Side-chain replacements in a minibinder against a DUF559 domain

The site on this DUF559 domain-containing protein from Candidatus Wolfebacteria posed a problem of mixed chemistry. A helical minibinder had to cover hydrophobic side chains on strands and a neighbouring loop while accommodating the charges scattered among them. All structures and binding effects described here were inferred by computation, not observed.

Target sequence: MFEVKVFFAEIKEKIQRRNELLPWQRLKLGKERESMVESALQKLKDECLIKDFLPTKNLSWADVIKGVDFFIVYVSKKYRKYRICRLNVTGRGWVELKKRQHPENQIIFVDLGETQESIKNKILRAIAAQENWKH

Starting binder, the first lead: MPRRFRRFLRRNFSREERERIRRFFRRFLRLLARIGRYARGSEGARQILTQYAKRFLVFVFRRSKSVSESEREEVRDEFLSELERLFR

Backbone model:
């Protein structure tokens, strides 16, 4: 049974909590997502599905990096060369904004409960999208 | 570090600011060197190297208000030429 008032109160609370997270809480969640993605990237590298990946986590100047969390080196079948996918890892609801801000980057959302296999598939789809990117 | 770029930094930034720029540049150069291992087989990787080097210079020039366009171009050309030699 669905109580309409309770349902809307729960939705409103979720929206407020998302918007009112403390800065250190958002940083911690972002670091967890990046760690999950890094583990999936290592698996893809071990399986020879990508050539290499390079995290940007030790670089401090966001204006230079422009929202890239990982560089992924892959072998382009179309161009028969190494190409680079610029990957940005984000939370729920930010994908479209990040795509508008950085159209050259591939943006993936990672849920904190997401399996490694699901994350690997998102990365492979991002590489496929990069392969079709003209820039 | 290219000579013209080093002189530019001395003219336009405090010692503390120069040290922050050098620290970022060293870390950034290590990242570019890893990308550069793949650039020999890829024009796309070379374009990415050049793109990020240009972004770095724009960021640094933007924080300096006293450099002429001619001086910016000279510093940029030297910097990119030396970077290309390192990753050839």
């Amino acid at each position: 049974m669905f109580e309409v008032k309770v349902f809307f109160a729960e939705i409103k609370e979720k929206i407020q909590r998302r918007n009112e997270l403390l800065p250190w809480q958002r940083l911690k969640l972002g670091k967890e997502r990046e760690s999950m993605v890094e583990s999936a990237l290592q698996k893809l590298k071990d399986e020879c599905l990508i050539k290499d990946f390079l995290p940007t986590k030790n670089l401090s100047w966001a204006d230079v990096i422009k929202g890239v969390d990982f560089f992924i080196v892959y072998v382009s079948k179309k161009y028969r060369k190494y190409r680079i996918c610029r990957l940005n890892v984000t939370g729920r609801g930010w994908v479209e904004l990040k795509k508008r801000q950085h159209p050259e980057n591939q943006i993936i959302f990672v849920d904190l409960g997401e399996t490694q296999e699901s994350i690997k598939n998102k990365i492979l789809r991002a590489i496929a999208a990069q392969e079709n990117w003209k820039h | 570090m290219p000579r013209r770029f080093r002189r530019f930094l001395r003219r336009n930034f405090s010692r503390e600011e120069r040290e922050r720029i050098r620290r970022f540049f060293r870390r950034f150069l290590r990242l570019l060197a890893r990308i550069g291992r793949y650039a020999r087989g890829s024009e796309g990787a070379r374009q990415i190297l050049t793109q990020y080097a240009k972004r770095f210079l724009v960021f640094v020039f933007r924080r300096s208000k006293s450099v002429s366009e001619s001086e910016r171009e000279e510093v940029r050309d030297e910097f990119l030429s030396e970077l290309e030699r390192l990753f050839r």

Each round tested replacements in the binder against the current lead.

Round 1. G44Q added a side chain in binder helix 3, where glycine had made no steady target contact. Following this replacement, the binder was predicted to bind more tightly, and it became the current lead. Q44 packed against target R83, I84 and H135 and hydrogen-bonded to the backbones of the latter two. Its amide probably supplied partners for exposed backbone groups that glycine had left unused.

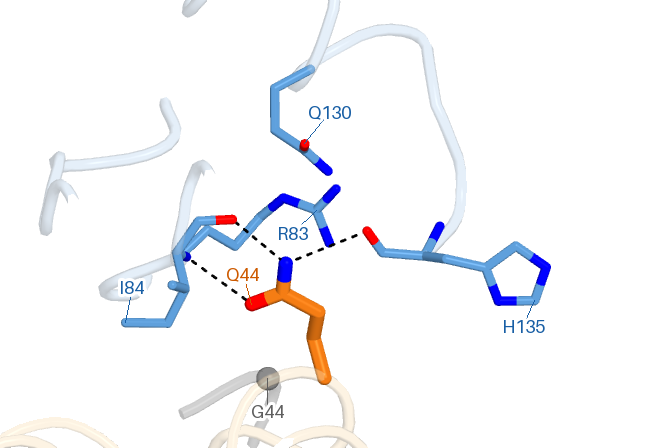
G44Q beside target R83, I84, Q130 and H135, with the old residue gray, the new orange and the target blue. Only one of the repeated predictions is pictured each time, with dashes for its possible hydrogen bonds; some don't hold up in repeat predictions, and the text doesn't count them.

Round 2. I48D replaced a helix 3 isoleucine that rested on target I84 and R86. It seemed to leave predicted affinity far lower, and was discarded. D48 formed a salt bridge with R86 but lost I84, suggesting that an exposed ion pair could not repay the loss of hydrophobic packing.

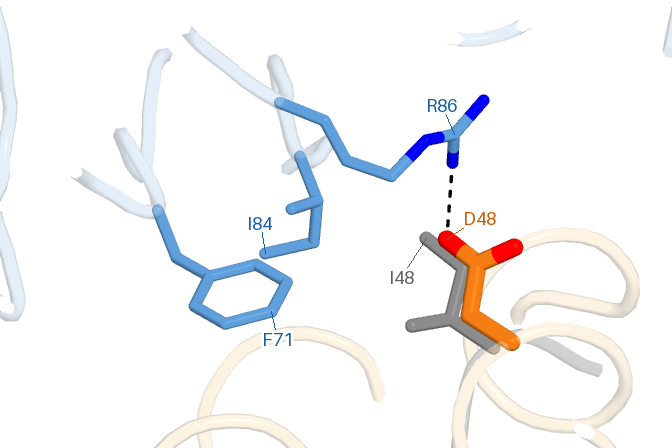
I48D with target F71, I84 and R86.

Round 3. Q44I removed the amide bonded to the target backbone, while Y52Q removed a helix 3 ring lying against target V64, I65 and F71. The computed consequence was much worse binding, and the current lead stood. No reliable bound arrangement emerged. Losing either the hydrogen bonds or the aromatic cover could have been responsible.

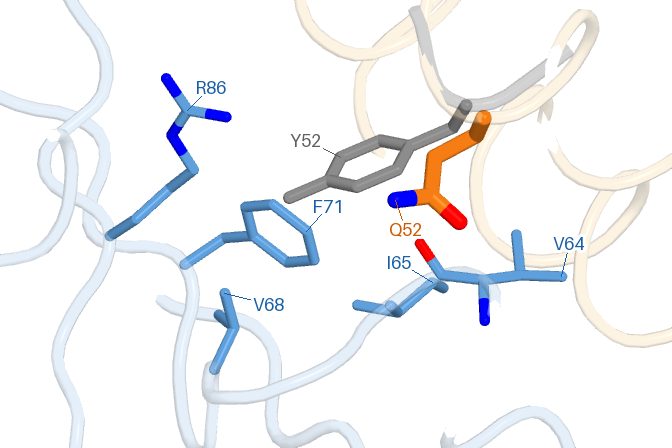
Y52Q overlaid on the earlier design's pose, near target V64, I65, F71 and R86.

Round 4. R27L replaced a helix 2 arginine that touched target L59 and hydrogen-bonded to the N58 backbone; S64A altered a binder loop residue with no steady contact. The pair left predicted binding about as it was, and was not retained. L27 packed against N58 and L59, perhaps offsetting the lost hydrogen bond, while A64 stayed clear of the target.

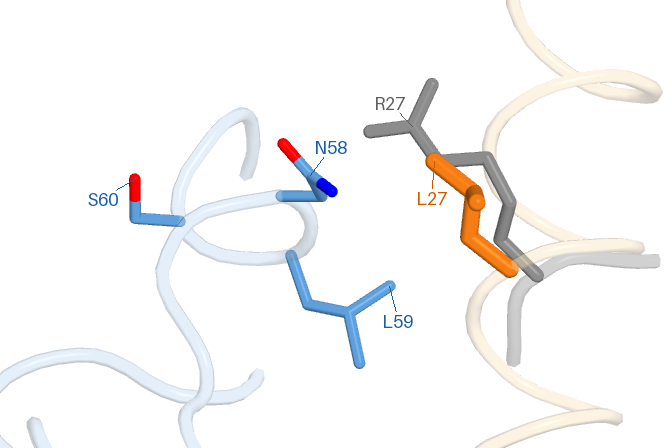
R27L with target N58, L59 and S60.

Round 5. S42A changed a binder loop serine that grazed target K81 and Y82, and Q51N shortened a helix 3 glutamine hydrogen-bonded to target R86. Following both, the binder was expected to bind less tightly, so neither was kept. Neither new residue held a steady contact. The missing hydroxyl and the shorter reach of asparagine were both plausible causes.

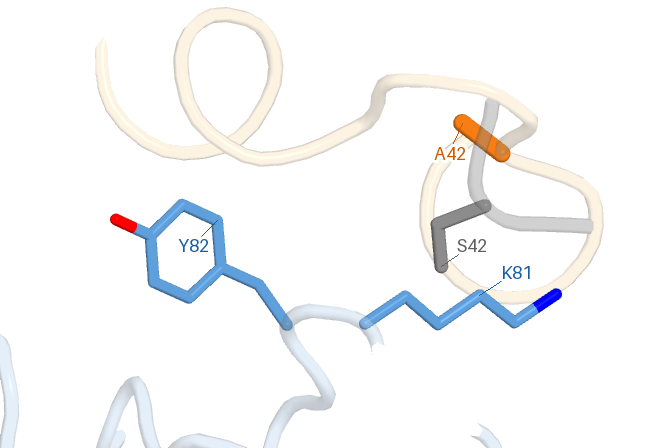
S42A with target K81 and Y82.

Round 6. I35Q replaced a helix 2 isoleucine seated on target L54 and F71, alongside R63I at a helix 3 position without steady contact. Modelled affinity appeared far lower, and the pair was dropped. The binder could not be placed with confidence. An amide on that hydrophobic patch was the likelier cause, although it was not tested alone.

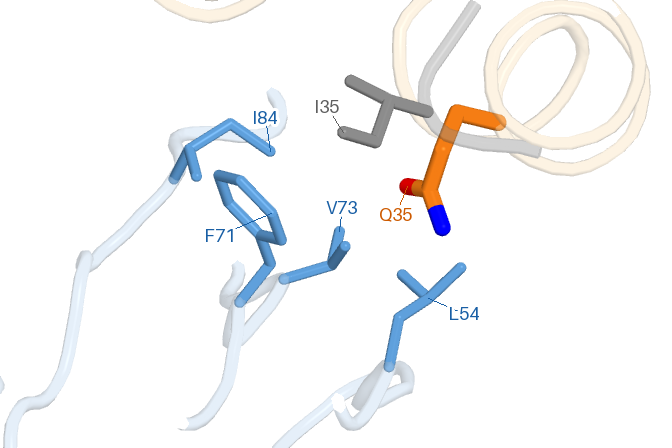
I35Q overlaid on the earlier design's pose, near target L54, F71, V73 and I84.

Round 7. F59Y added a hydroxyl to a helix 3 ring that only brushed target D63. Binding held roughly steady in the prediction, and the current lead remained. Y59 packed against D63 but gained no hydrogen bond, so the hydroxyl apparently contributed little.

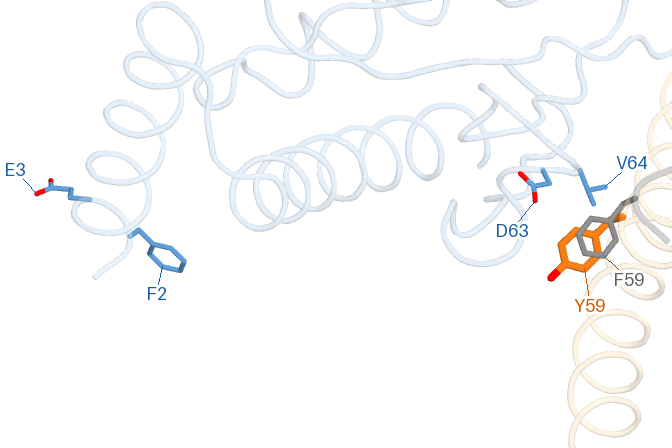
F59Y with target F2, E3, D63 and V64.

Round 8. F24V shrank a helix 2 residue lying on target W61, and I48W enlarged the one on target I84 and R86. Their computed effect was to weaken binding greatly, and both were rejected. Each kept its partners, but binder Q44 lost target R83 and I84. The tryptophan may have crowded Q44 away, though valine's smaller surface could also have mattered.

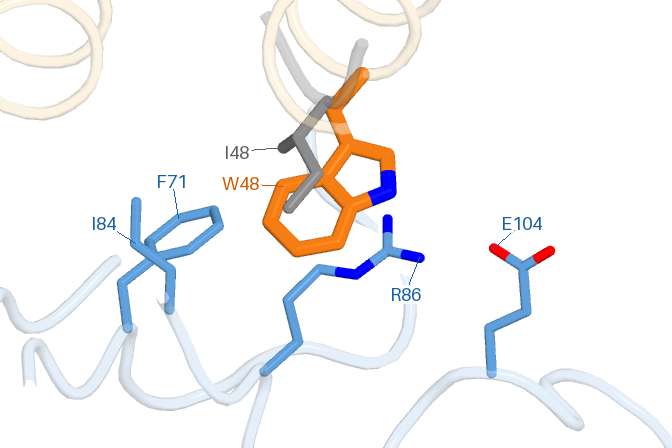
I48W with target F71, I84, R86 and E104.

Round 9. S42Q lengthened the loop residue that lightly touched target K81 and Y82. Following it, the binder was predicted to bind less tightly, and serine stayed. Q42 found no steady partner and binder Q44 lost target R83, suggesting that polarity alone did not suffice here.

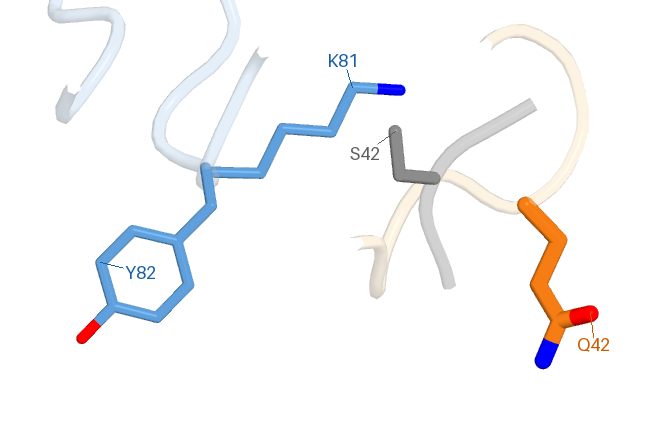
S42Q with target K81 and Y82.

Round 10. S42Y put an aromatic ring in place of the same serine, at the edge of target K81 and Y82. It seemed to lower predicted affinity and was set aside. Y42 packed against K81 but not Y82, so the added bulk may have suited this loop poorly.

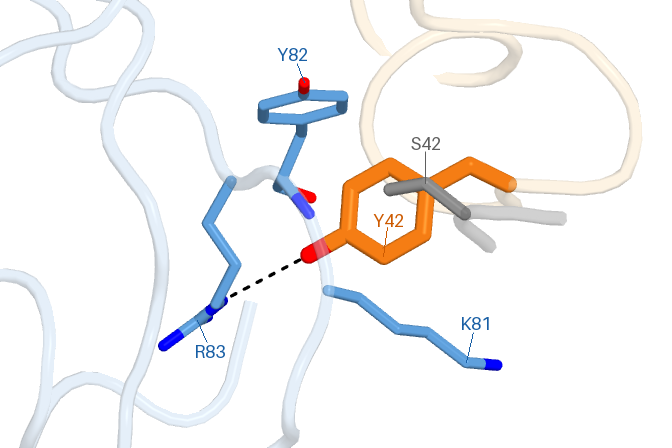
S42Y with target K81, Y82 and R83.

Round 11. S42D introduced a negative charge where serine skimmed target K81 and Y82. Modelled binding worsened, leaving the current lead unchanged. D42 formed a salt bridge with K81, but binder Q44 lost target H135. Serine had hydrogen-bonded to the Y82 backbone in the starting design, and its small hydroxyl may have fitted there as none of the alternatives did.

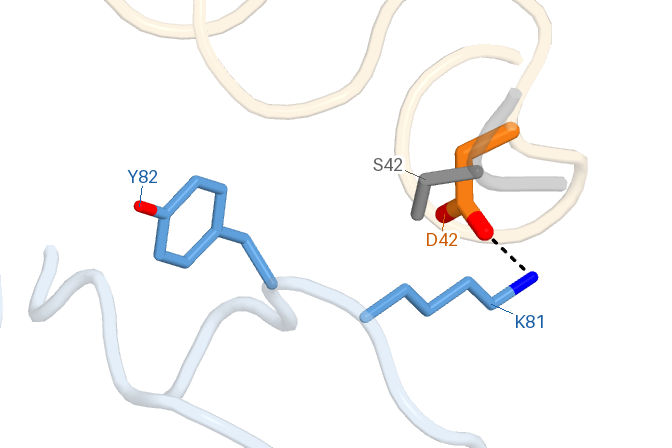
S42D with target K81 and Y82.

Round 12. I35M exchanged the branched residue on target L54 and F71 for a longer, flexible one. This left predicted binding essentially as it was, and isoleucine was kept. M35 additionally reached target V73 and I84; the patch apparently accepted methionine without rewarding its reach.

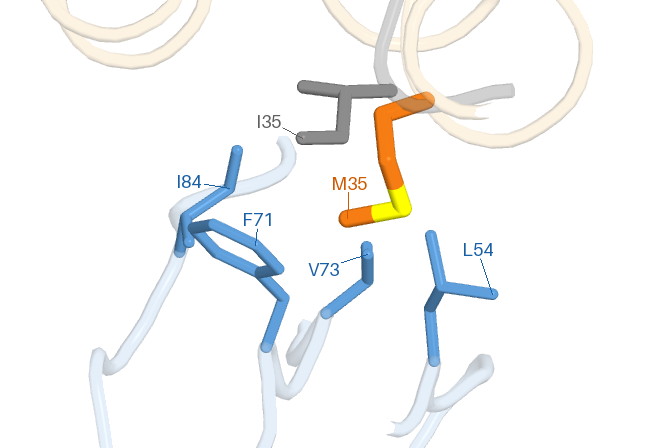
I35M with target L54, F71, V73 and I84.

Round 13. R27N shortened the arginine contacting target N58 and L59, while F56Q replaced a helix 3 ring resting on target W61. Following these replacements, the binder was expected to bind more tightly, and it became the current lead. N27 only grazed N58, whereas Q56 hydrogen-bonded to the W61 backbone. Binder F24 and F28 now met target L59, although binder L31 left target F71. The new bond may have helped seat the target loop, but neither replacement was isolated.

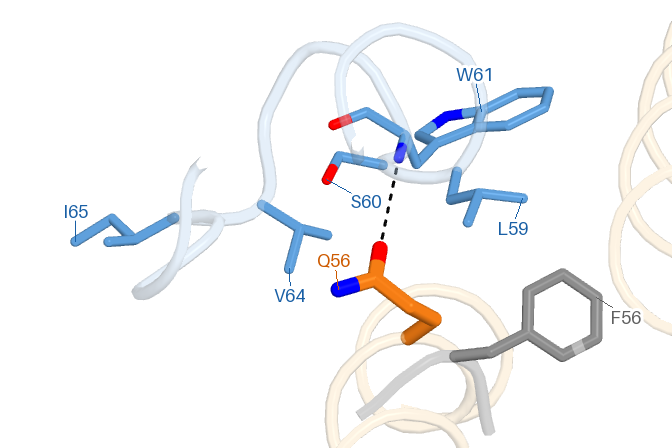
F56Q near target L59, S60, W61, V64 and I65, with the old binder overlaid on the new pose.

Round 14. L31S replaced a helix 2 leucine that lay against target L54 and L59. It appeared to raise predicted affinity, and was carried forward in the current lead. S31 kept both partners, while binder F25 and V60 gained contact with target W61. A smaller residue may have let the helices settle around the loop, though the local contacts did not explain the gain.

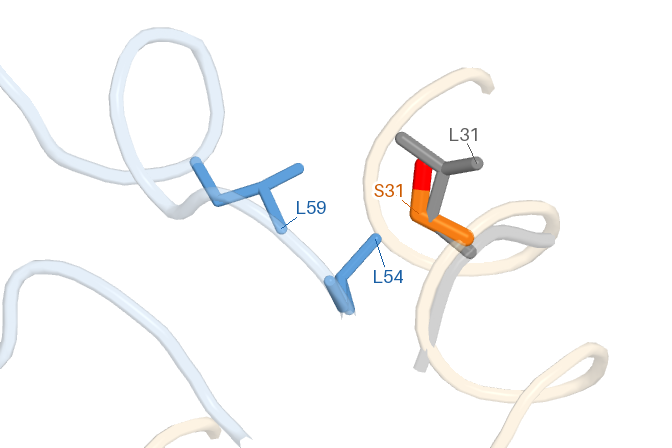
L31S with target L54 and L59.

Round 15. F24S removed a ring spanning target L59, S60 and W61. Computed binding worsened, and phenylalanine was retained. S24 touched only W61, and binder Y52 lost its hydrogen bond to the target L59 backbone. A broad hydrophobic face was probably needed to cover this loop.

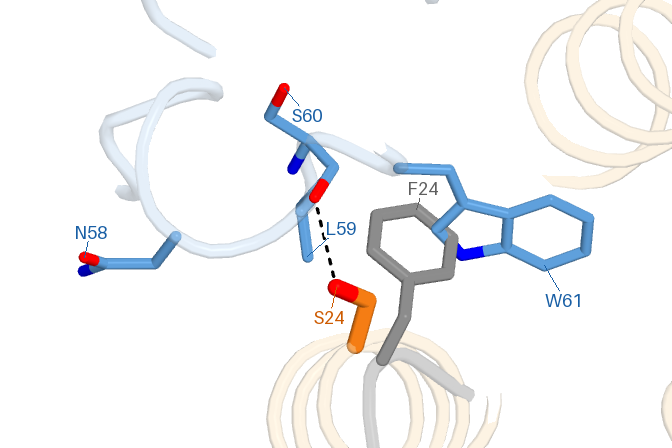
F24S with target N58, L59, S60 and W61.

Round 16. R34L replaced a helix 2 arginine that, though near the like charge of target K45, formed a salt bridge with target D52 and hydrogen-bonded to the F53 backbone. I35L reshaped its neighbour, which lay on target D52, L54, F71 and V73. Together they weakened predicted binding and were discarded. L34 made no steady contact and L35 kept only L54, so either the polar or the hydrophobic losses could have been at fault.

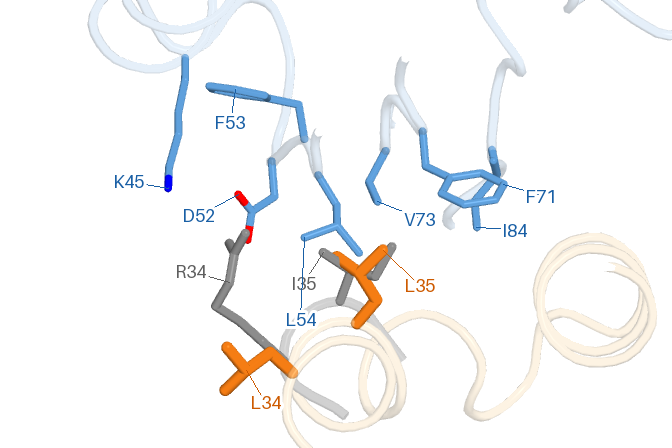
R34L and I35L with target K45, D52, F53, L54, F71 and V73.

Round 17. F24S again removed the ring on target L59, S60 and W61, now with F59G, which removed one touching target W61, D63 and V64. Following both, the binder was predicted to bind less tightly, and the current lead stood. S24 kept only W61, G59 merely brushed V64, and binder Y52 and Q56 lost their hydrogen bonds to the loop backbone. Since F24S had been unfavourable alone, the share owed to F59G remained uncertain.

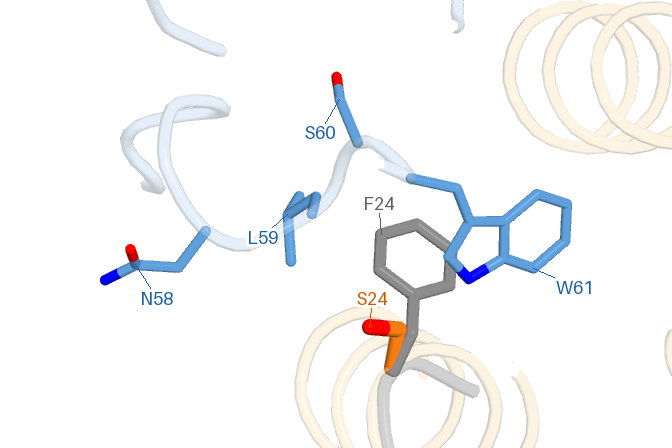
F24S, from the paired replacement, with target N58, L59, S60 and W61.

The best design overall came from round 14 and carried R27N, L31S, G44Q and F56Q. It was predicted to bind far better than the start, with a confidently modelled interface.

Final binder: MPRRFRRFLRRNFSREERERIRRFFRNFLRSLARIGRYARGSEQARQILTQYAKRQLVFVFRRSKSVSESEREEVRDEFLSELERLFR

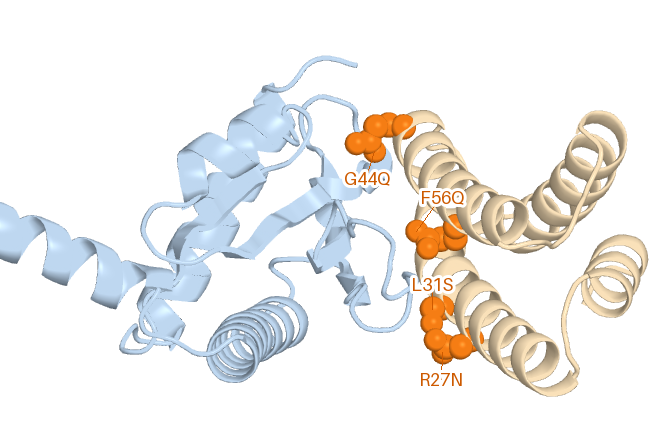
The final complex, with the target pale blue, the binder pale orange and side chains differing from the start as orange spheres.

The predictions favoured hydrophobic cover bordered by hydrogen bonds to the target backbone. On the strands, binder position 35 suited isoleucine or methionine over target L54 and F71, and position 48 suited isoleucine against target I84. Binder Y52 bridged target F71 and the loop, where an aromatic residue at binder position 24 covered L59 to W61. The polar border comprised binder Q44 at the target I84 backbone, S42 at Y82, Q56 at W61 and R34 at D52, the last two supported only by paired replacements. Serine was preferred to leucine at binder position 31. The predictions argued against shrinking F24, replacing S42, or trading packing at position 48 for a salt bridge and, less certainly, against great bulk at 48 or an amide at 35 or 52.